A proline set into a helix, with a lysine and two arginines just beyond it, marks this site on a DUF1795 domain-containing protein from Cellvibrio. The binder is a 77-residue minibinder. All structures and binding effects here are inferred by computation, not observed.

Target: MVTDILNKLRFYLAVVSQAALLLFASATQATTVHLAPGLEITLPSSLALDVIPPQDQISSPVIAGVISGEPGYFIAANKVKTWEKNSVLWKRLESEIRKRSTDGEFTLNQRGHFVTRTNDKVWFHVYHYTTAEQSHQQVYFLLKDQRTTYWITLTMVEGVDINLTIPIAKALIRRARVI

Starting binder: MKYYKPTEEDLKRIKALKKRMIEVFAELFPGEFTPKEVKELVNDFLNALYIAPSKEQFEERFKALQELADETAKKLQ

Backbone model:
């Protein structure tokens, strides 16, 4: 499950890099995106956002934030199959990061929490780690309502400041609804 | 996890930037975000200034946020 979301996100990043040239001219539109089964976000029309459709057996779309006409950050989601305590979910995620990271090392740089417009609780962690000498900074949001749990992951292209993209991601996730 | 501590002059600069960003974003997002949500978005952006690891990073982020506000204001003209 955590392994699935990490692999899905890596795949989407690779696909988005290749497809960005084809979607470069896309304009921001007001639309509702179903990021995962039962999870939707209505995108504001005033932000430079694009929706990248799934391109293989991954069934969920990805929200791409456009910076200077190019995709610069990405938001994806995955539904957690079974309800678990947050501590279990964070440990499971960190175990997956250790499997992929150089020397099993990572840094937890930030933690936070907030609520959506519908009062669903969201917690997030900001991680930094390396793989094959490539640096990664990623934000994992854990969104819960009474009976469902979602991972939402923010990633970005090299050189984009994660601390300037988190505010936009939080604003988008505040608009999330669990159906 | 030591962060650059803004000086009193820096805090005045942040206050002015906050006021400008709220004004500009409120005009960009009419009907899509509430005034409270605009303030939350701006405060989230400004948090990047309080967690800068150095004065250099603080200034780079401050400039980036000024540019964001300026570019947004140009779109409103």
């Amino acid at each position: 499950m955590v392994t699935d979301i990490l692999n899905k996100l890596r795949f989407y990043l690779a696909v988005v890099s290749q497809a960005a040239l084809l979607l470069f001219a896309s304009a921001t539109q007001a639309t509702t995106v179903h990021l995962a089964p039962g999870l939707e976000i209505t995108l504001p029309s005033s932000l430079a956002l694009d929706v990248i459709p799934p391109q293989d057996q991954i069934s969920s779309p990805v929200i791409a934030g456009v910076i200077s006409g190019e995709p610069g950050y990405f938001i994806a989601a995955n539904k957690v199959k079974t309800w678990e305590k947050n501590s279990v979910l964070w440990k499971r995620l960190e175990s997956e990061i250790r499997k992929r990271s150089t020397d099993g090392e990572f840094t937890l740089n930030q933690r936070g929490h907030f609520v959506t417009r519908t009062n669903d609780k969201v917690w997030f962690h900001v991680y930094h780690y390396t793989t094959a000498e490539q640096s990664h900074q990623q934000v994992y949001f854990l969104l819960k309502d009474q009976r469902t749990t979602y991972w939402i992951t923010l990633t970005m292209v090299e050189g984009v400041d994660i601390n300037l993209t988190i505010p936009i991601a939080k604003a988008l996730i505040r608009r999330a609804r669990v159906i | 996890m030591k962060y650059y501590k803004p000086t009193e002059e820096d805090l005045k600069r942040i206050k002015a930037l906050k006021k400008r960003m709220i004004e500009v974003f409120a005009e960009l997002f009419p009907g899509e975000f509430t005034p409270k949500e605009v303030k939350e978005l701006v405060n989230d952006f400004l948090n990047a200034l309080y967690i800068a690891p150095s004065k250099e990073q603080f200034e780079e982020r401050f400039k980036a946020l000024q540019e964001l506000a300026d570019e947004t204001a140009k779109k409103l003209q």

Replacements are always in the binder, and each mutant is built from and compared with the best design so far.

Q: L28 rests on target S46, and loop residue E32 hydrogen-bonds to target S45 and S46. Would you keep or drop the L28->Q, E32->W mutant?

A: Drop it; predicted binding suffers greatly. Q28 only grazes S46. W32 lies against target T42, L43, P44 and R175 but loses the serine hydrogen bonds, which extra bulk apparently cannot replace.

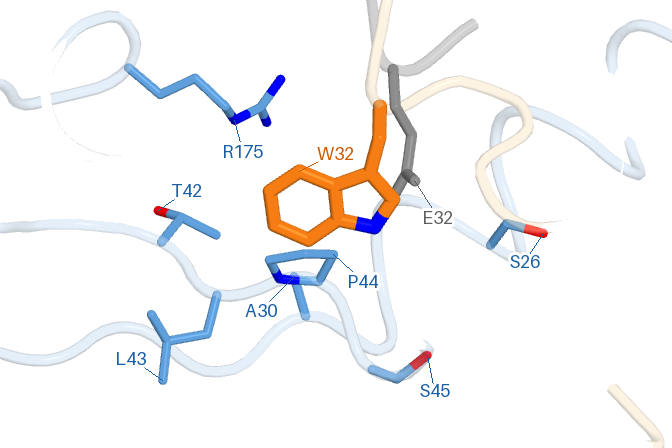
E32->W near target P44, S45 and R175, with the old side chain gray, the new one orange and target residues blue. Only one of the repeated predictions is pictured each time, with dashes for its possible hydrogen bonds; the text follows the consensus of the predictions, so the two can differ.

Q: F29 touches target S46 and L47, F45 touches P167 and I168, R61 pairs with D161, and L65 meets L164. What would you expect from F29->L, F45->Y, R61->F and L65->F?

A: Expect much weaker binding. No reliable pose emerges, so contacts cannot identify the culprit.

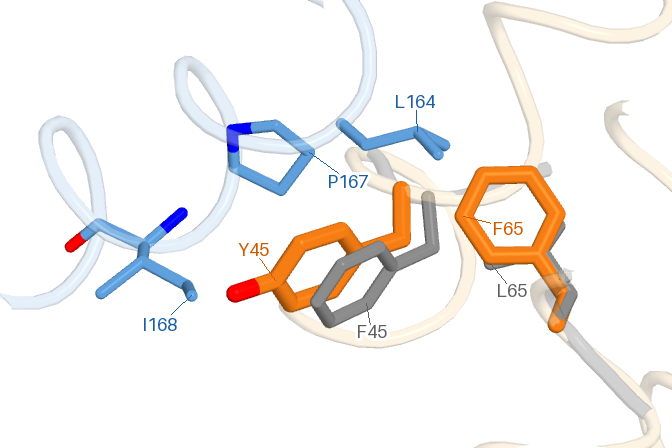
F45->Y and L65->F laid onto the earlier pose, near target L164, P167 and I168.

Q: E32 holds the target serines, and E37 forms a salt bridge with target R117. Do E32->N and E37->D favour binding or disfavour it?

A: They strongly disfavour it in the prediction. D37 pairs with both R117 and target R175, but N32 loses the serine bonds, perhaps because it is shorter and uncharged.

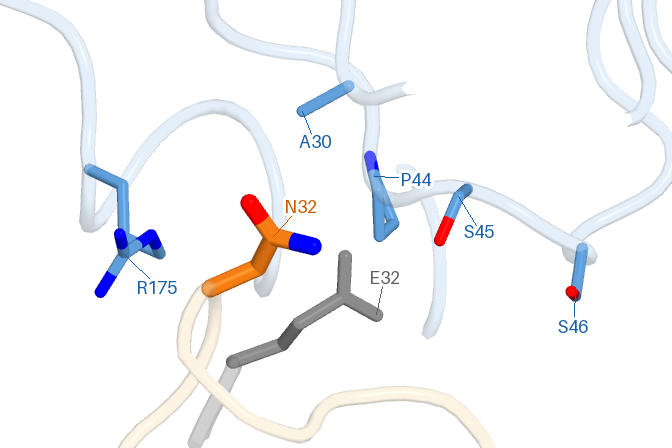
E32->N near target P44, S45, S46 and R175.

Q: E32 bonds to the target serines, while L41, in the second helix, sits on target P167. Would the binder bind better or worse after E32->L and L41->F?

A: Far worse, the modelling suggests, with no dependable pose. Leucine's side chain cannot hydrogen-bond, and phenylalanine may crowd the proline.

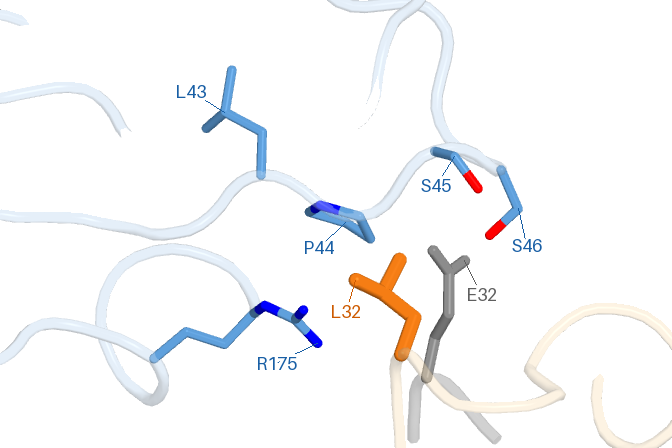
E32->L laid onto the earlier pose, near target P44, S45 and S46.

Q: E23 has no steady target contact, and F45 leans on target P167 and I168. Do you think E23->K and F45->Y push affinity up or down?

A: Up, as computed, and both carry forward. K23 stays off the target. Y45 adds target L164, although binder R61 and L65 lose their contacts. Broader coverage of this hydrophobic patch may help, but the two replacements share the result.

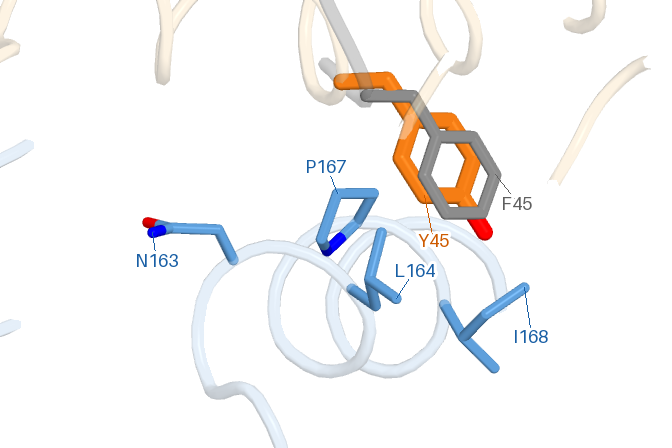
F45->Y near target L164, P167 and I168.

Q: E40 forms a salt bridge with target R174, and L68 grazes target L164. Would you keep or drop E40->K with L68->V?

A: Drop them; predicted binding suffers. V68 settles against L164, but K40 puts a positive charge beside R174, probably turning attraction into repulsion.

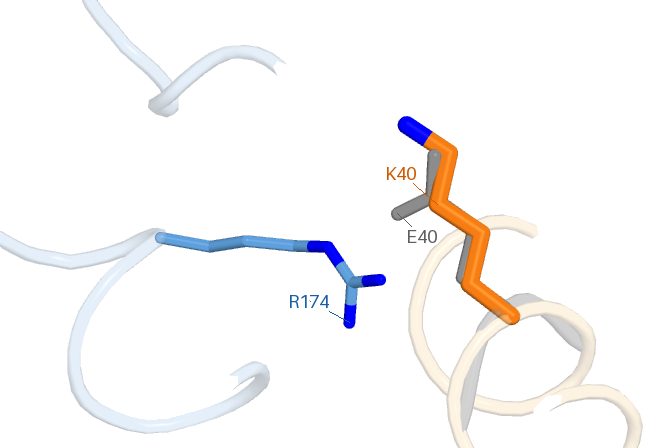
E40->K beside target R174.

Q: F29 touches target S46 and L47, L41 and Y45 cover P167, and N47 brushes Q110. What would you expect from F29->Y, L41->V, Y45->V and N47->S?

A: Expect far weaker binding, with no trustworthy pose. Two small valines might leave the hydrophobic patch poorly covered, though four changes obscure the cause.

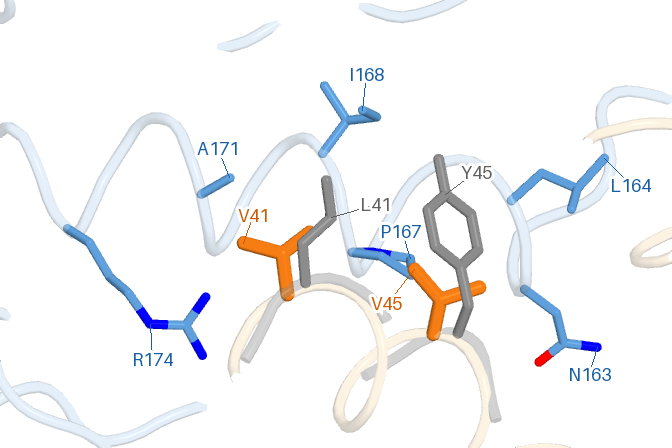
Y45->V and L41->V laid onto the earlier pose, near target L164, P167 and I168.

Q: E40 pairs with target R174, and R61, in the third helix, now just skims target N163. Do E40->Y and R61->P favour binding or disfavour it?

A: They are predicted to disfavour it heavily. Y40 touches R174 without a salt bridge, and P61 has no steady contact. The pose shifts, parting Y45 from target I168 and A48 from N163. Proline may also distort its helix.

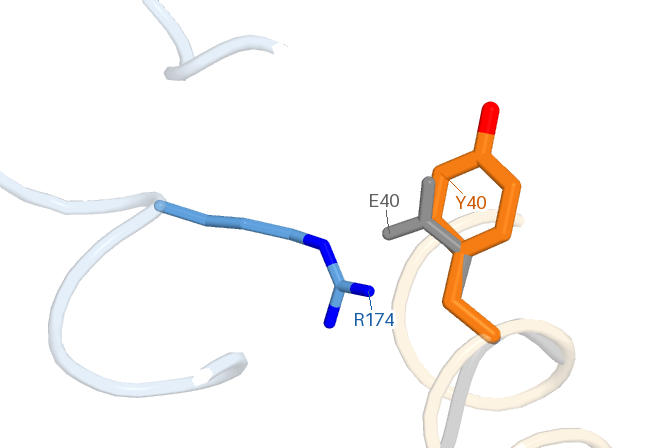
E40->Y beside target R174, with the old binder laid onto the new pose.

Q: E32 bonds to the target serines, while D44 rests on target P167 and pairs with K170 and R174. Is binding better or worse after E32->Q and D44->W?

A: Much worse in the prediction, and the pose is uncertain. Both acidic groups disappear, and tryptophan cannot supply aspartate's two salt bridges.

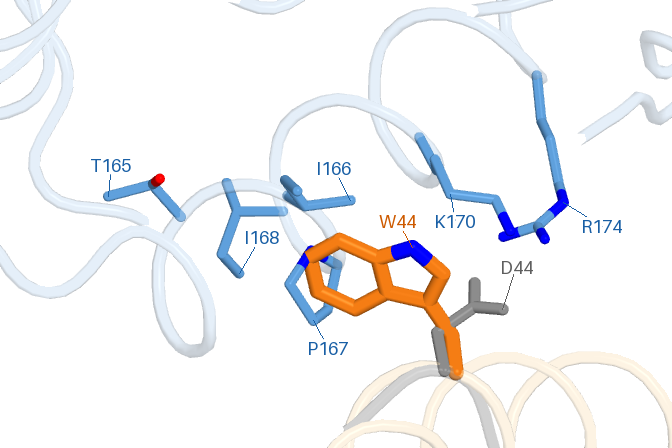
D44->W laid onto the earlier pose, near target P167, K170 and R174.

Q: D44 bridges target K170 and R174, and R61 skims N163. In your opinion, do D44->W and R61->Y push affinity up or down?

A: Sharply down, as modelled, again without a reliable pose. E32 is intact this time, so suspicion falls on the shared D44->W, though it is never tried alone.

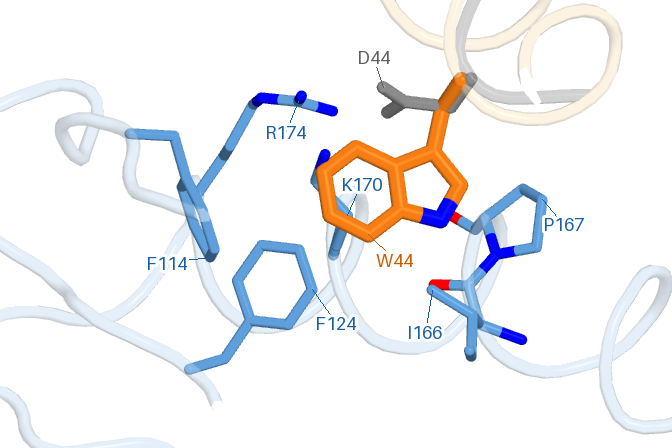
D44->W laid onto the earlier pose, near target I166, P167, K170 and R174.

Q: A48 sits against target N163, and I51 brushes target Q110. Would you keep or drop A48->N with I51->T?

A: Drop them; predicted binding weakens. N48 and Y45 gain hydrogen bonds to the target backbone at N163 and L164 respectively, but Y45 leaves I168 and T51 has no steady contact. The new bonds may not repay the cost of shedding water from polar groups.

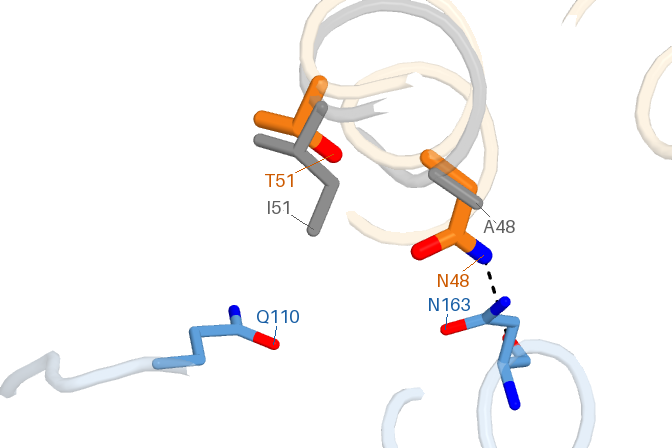
A48->N and I51->T near target Q110 and N163.

Q: L28, in the first helix, rests on target S46, and loop residue P30 has no steady contact. What would you expect from L28->Y and P30->K?

A: Expect stronger binding; both carry forward. Y28 still rests on S46 and adds a hydrogen bond to its backbone, a plausible source of the gain. K30 stays off the target but could alter the loop.

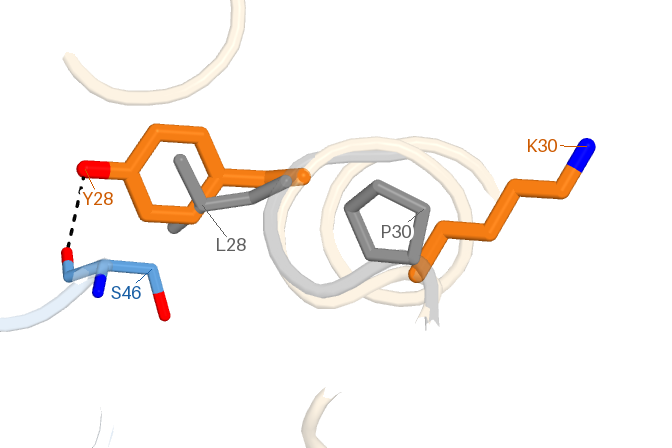
L28->Y and P30->K, with target S46.

Q: Neither I22 nor K39 steadily touches the target. Do I22->L and K39->E favour binding or disfavour it?

A: Neither, the prediction suggests, so they are not adopted. Both remain off the target. Elsewhere, L41 replaces Y45 against target I168, I51 meets N163 and R61 pairs with D161, to little apparent effect.

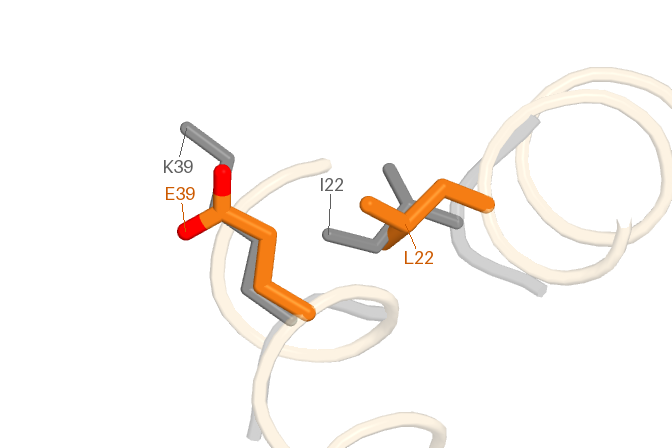
I22->L and K39->E, with no target residue close enough to draw.

Q: Loop residue F33 nestles against target P44, A171 and R175, and E40 pairs with R174. Is binding better or worse after F33->Q and E40->Q?

A: Worse, by computation. Q33 only grazes target R117 and A171, and Q40 touches R174 without a salt bridge. Losing the ring's packing and losing the charge could both contribute.

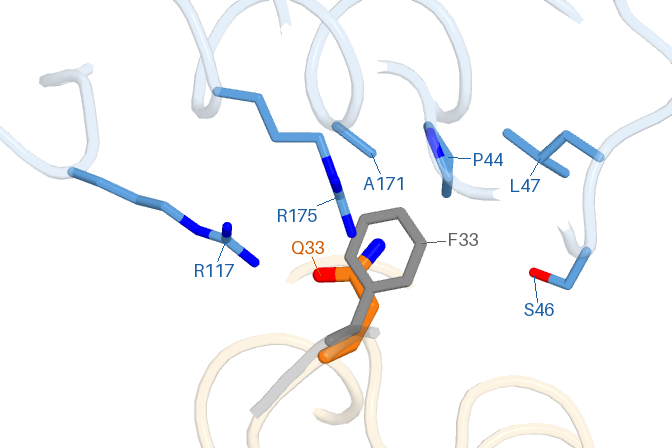
F33->Q near target P44, A171 and R175.

Q: F29 and E32 contact the target's serine loop, E37 pairs with target R117, and D44 with K170 and R174. Do you think F29->Y, E32->Q, E37->D and D44->A push affinity up or down?

A: Far down in the prediction, with no convincing pose. Removing the charges at binder positions 32 and 44 probably weakens two separate anchors.

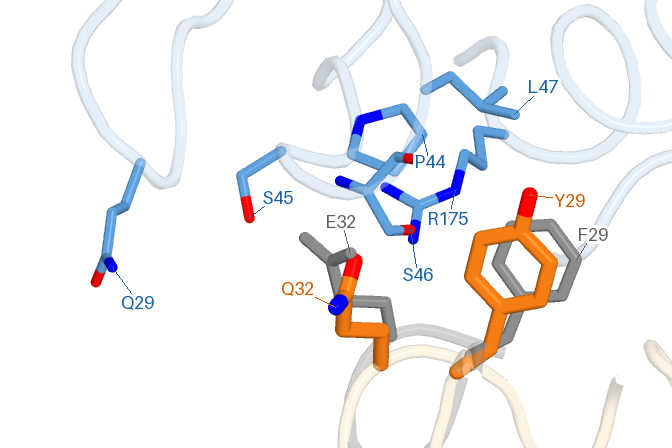
E32->Q and F29->Y laid onto the earlier pose, near target S45, S46 and L47.

Q: A48 touches target N163, and L68 grazes target L164. Would you keep or drop A48->M with L68->Q?

A: Drop them; predicted binding suffers. M48 and Q68 keep the same partners, so contacts do not explain the loss. Position 48 may be cramped, or polar Q68 may unsettle the binder's fold.

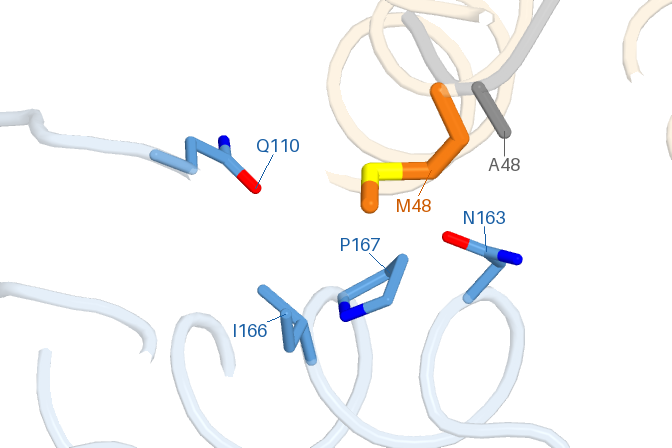
A48->M near target Q110, N163, I166 and P167.

Q: F29 leans on target S46 and L47, while R20, A26 and K39 have no steady target contact. What would you expect from R20->Y, A26->S, F29->L and K39->E?

A: Expect stronger binding; all four carry forward. L29 only brushes S46 and L47, and the other three stay off the target. E32 loses a backbone bond to target R117, and Y45 leaves I168. Contacts do not explain the gain, but extra negative charge might suit this basic site.

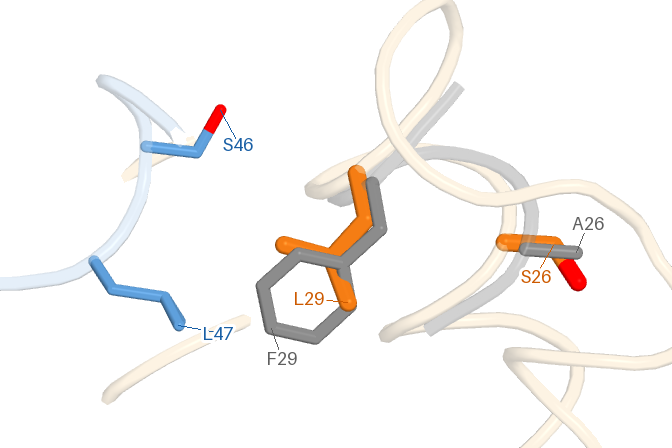
F29->L and A26->S, with target S46 and L47.

Q: E32 bonds to target S45 and S46 through both their side chains and backbones, and N47 brushes target Q110. Do E32->S and N47->L favour binding or disfavour it?

A: They disfavour it, as modelled. L47 still just brushes Q110. S32 keeps most serine bonds but loses the one to the S45 backbone, while Y28 leaves S46 and F33 trades target R175 for target L47. Serine may be too short to hold this arrangement.

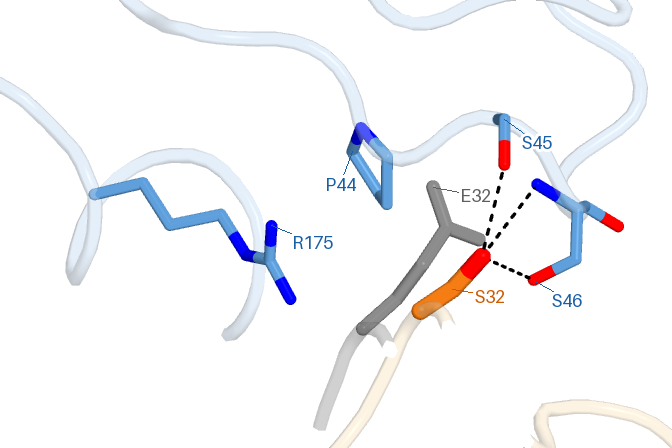
E32->S near target P44, S45, S46 and R175.

The best design overall carries R20->Y, E23->K, A26->S, L28->Y, F29->L, P30->K, K39->E and F45->Y. It is predicted to bind far better than the start, with a confidently modelled interface.

Final binder: MKYYKPTEEDLKRIKALKKYMIKVFSEYLKGEFTPKEVEELVNDYLNALYIAPSKEQFEERFKALQELADETAKKLQ

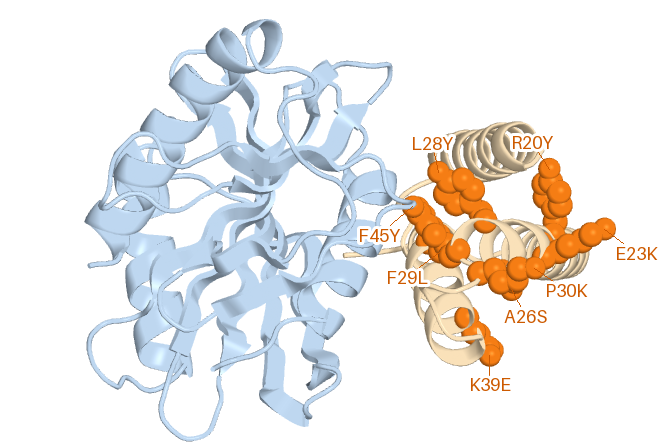
The final complex, with the target pale blue, the binder pale orange and side chains that differ from the start as orange spheres.

At the target's P44–S46 loop, the predictions favour a binder glutamate at 32 for hydrogen bonding, flanked by aromatic Y28 and F33. Opposite the target's basic residues they favour acids: E37 for R117, E40 for R174, and D44 for K170 and R174. Around target L164 and P167 they favour the packing of L41 and Y45, with a small A48 against N163.

Since replacements always came in groups, each preference is an inference. The predictions weigh against replacing E32, removing the charge at binder positions 40 or 44, making 33 polar, enlarging 48, or putting proline into the third helix.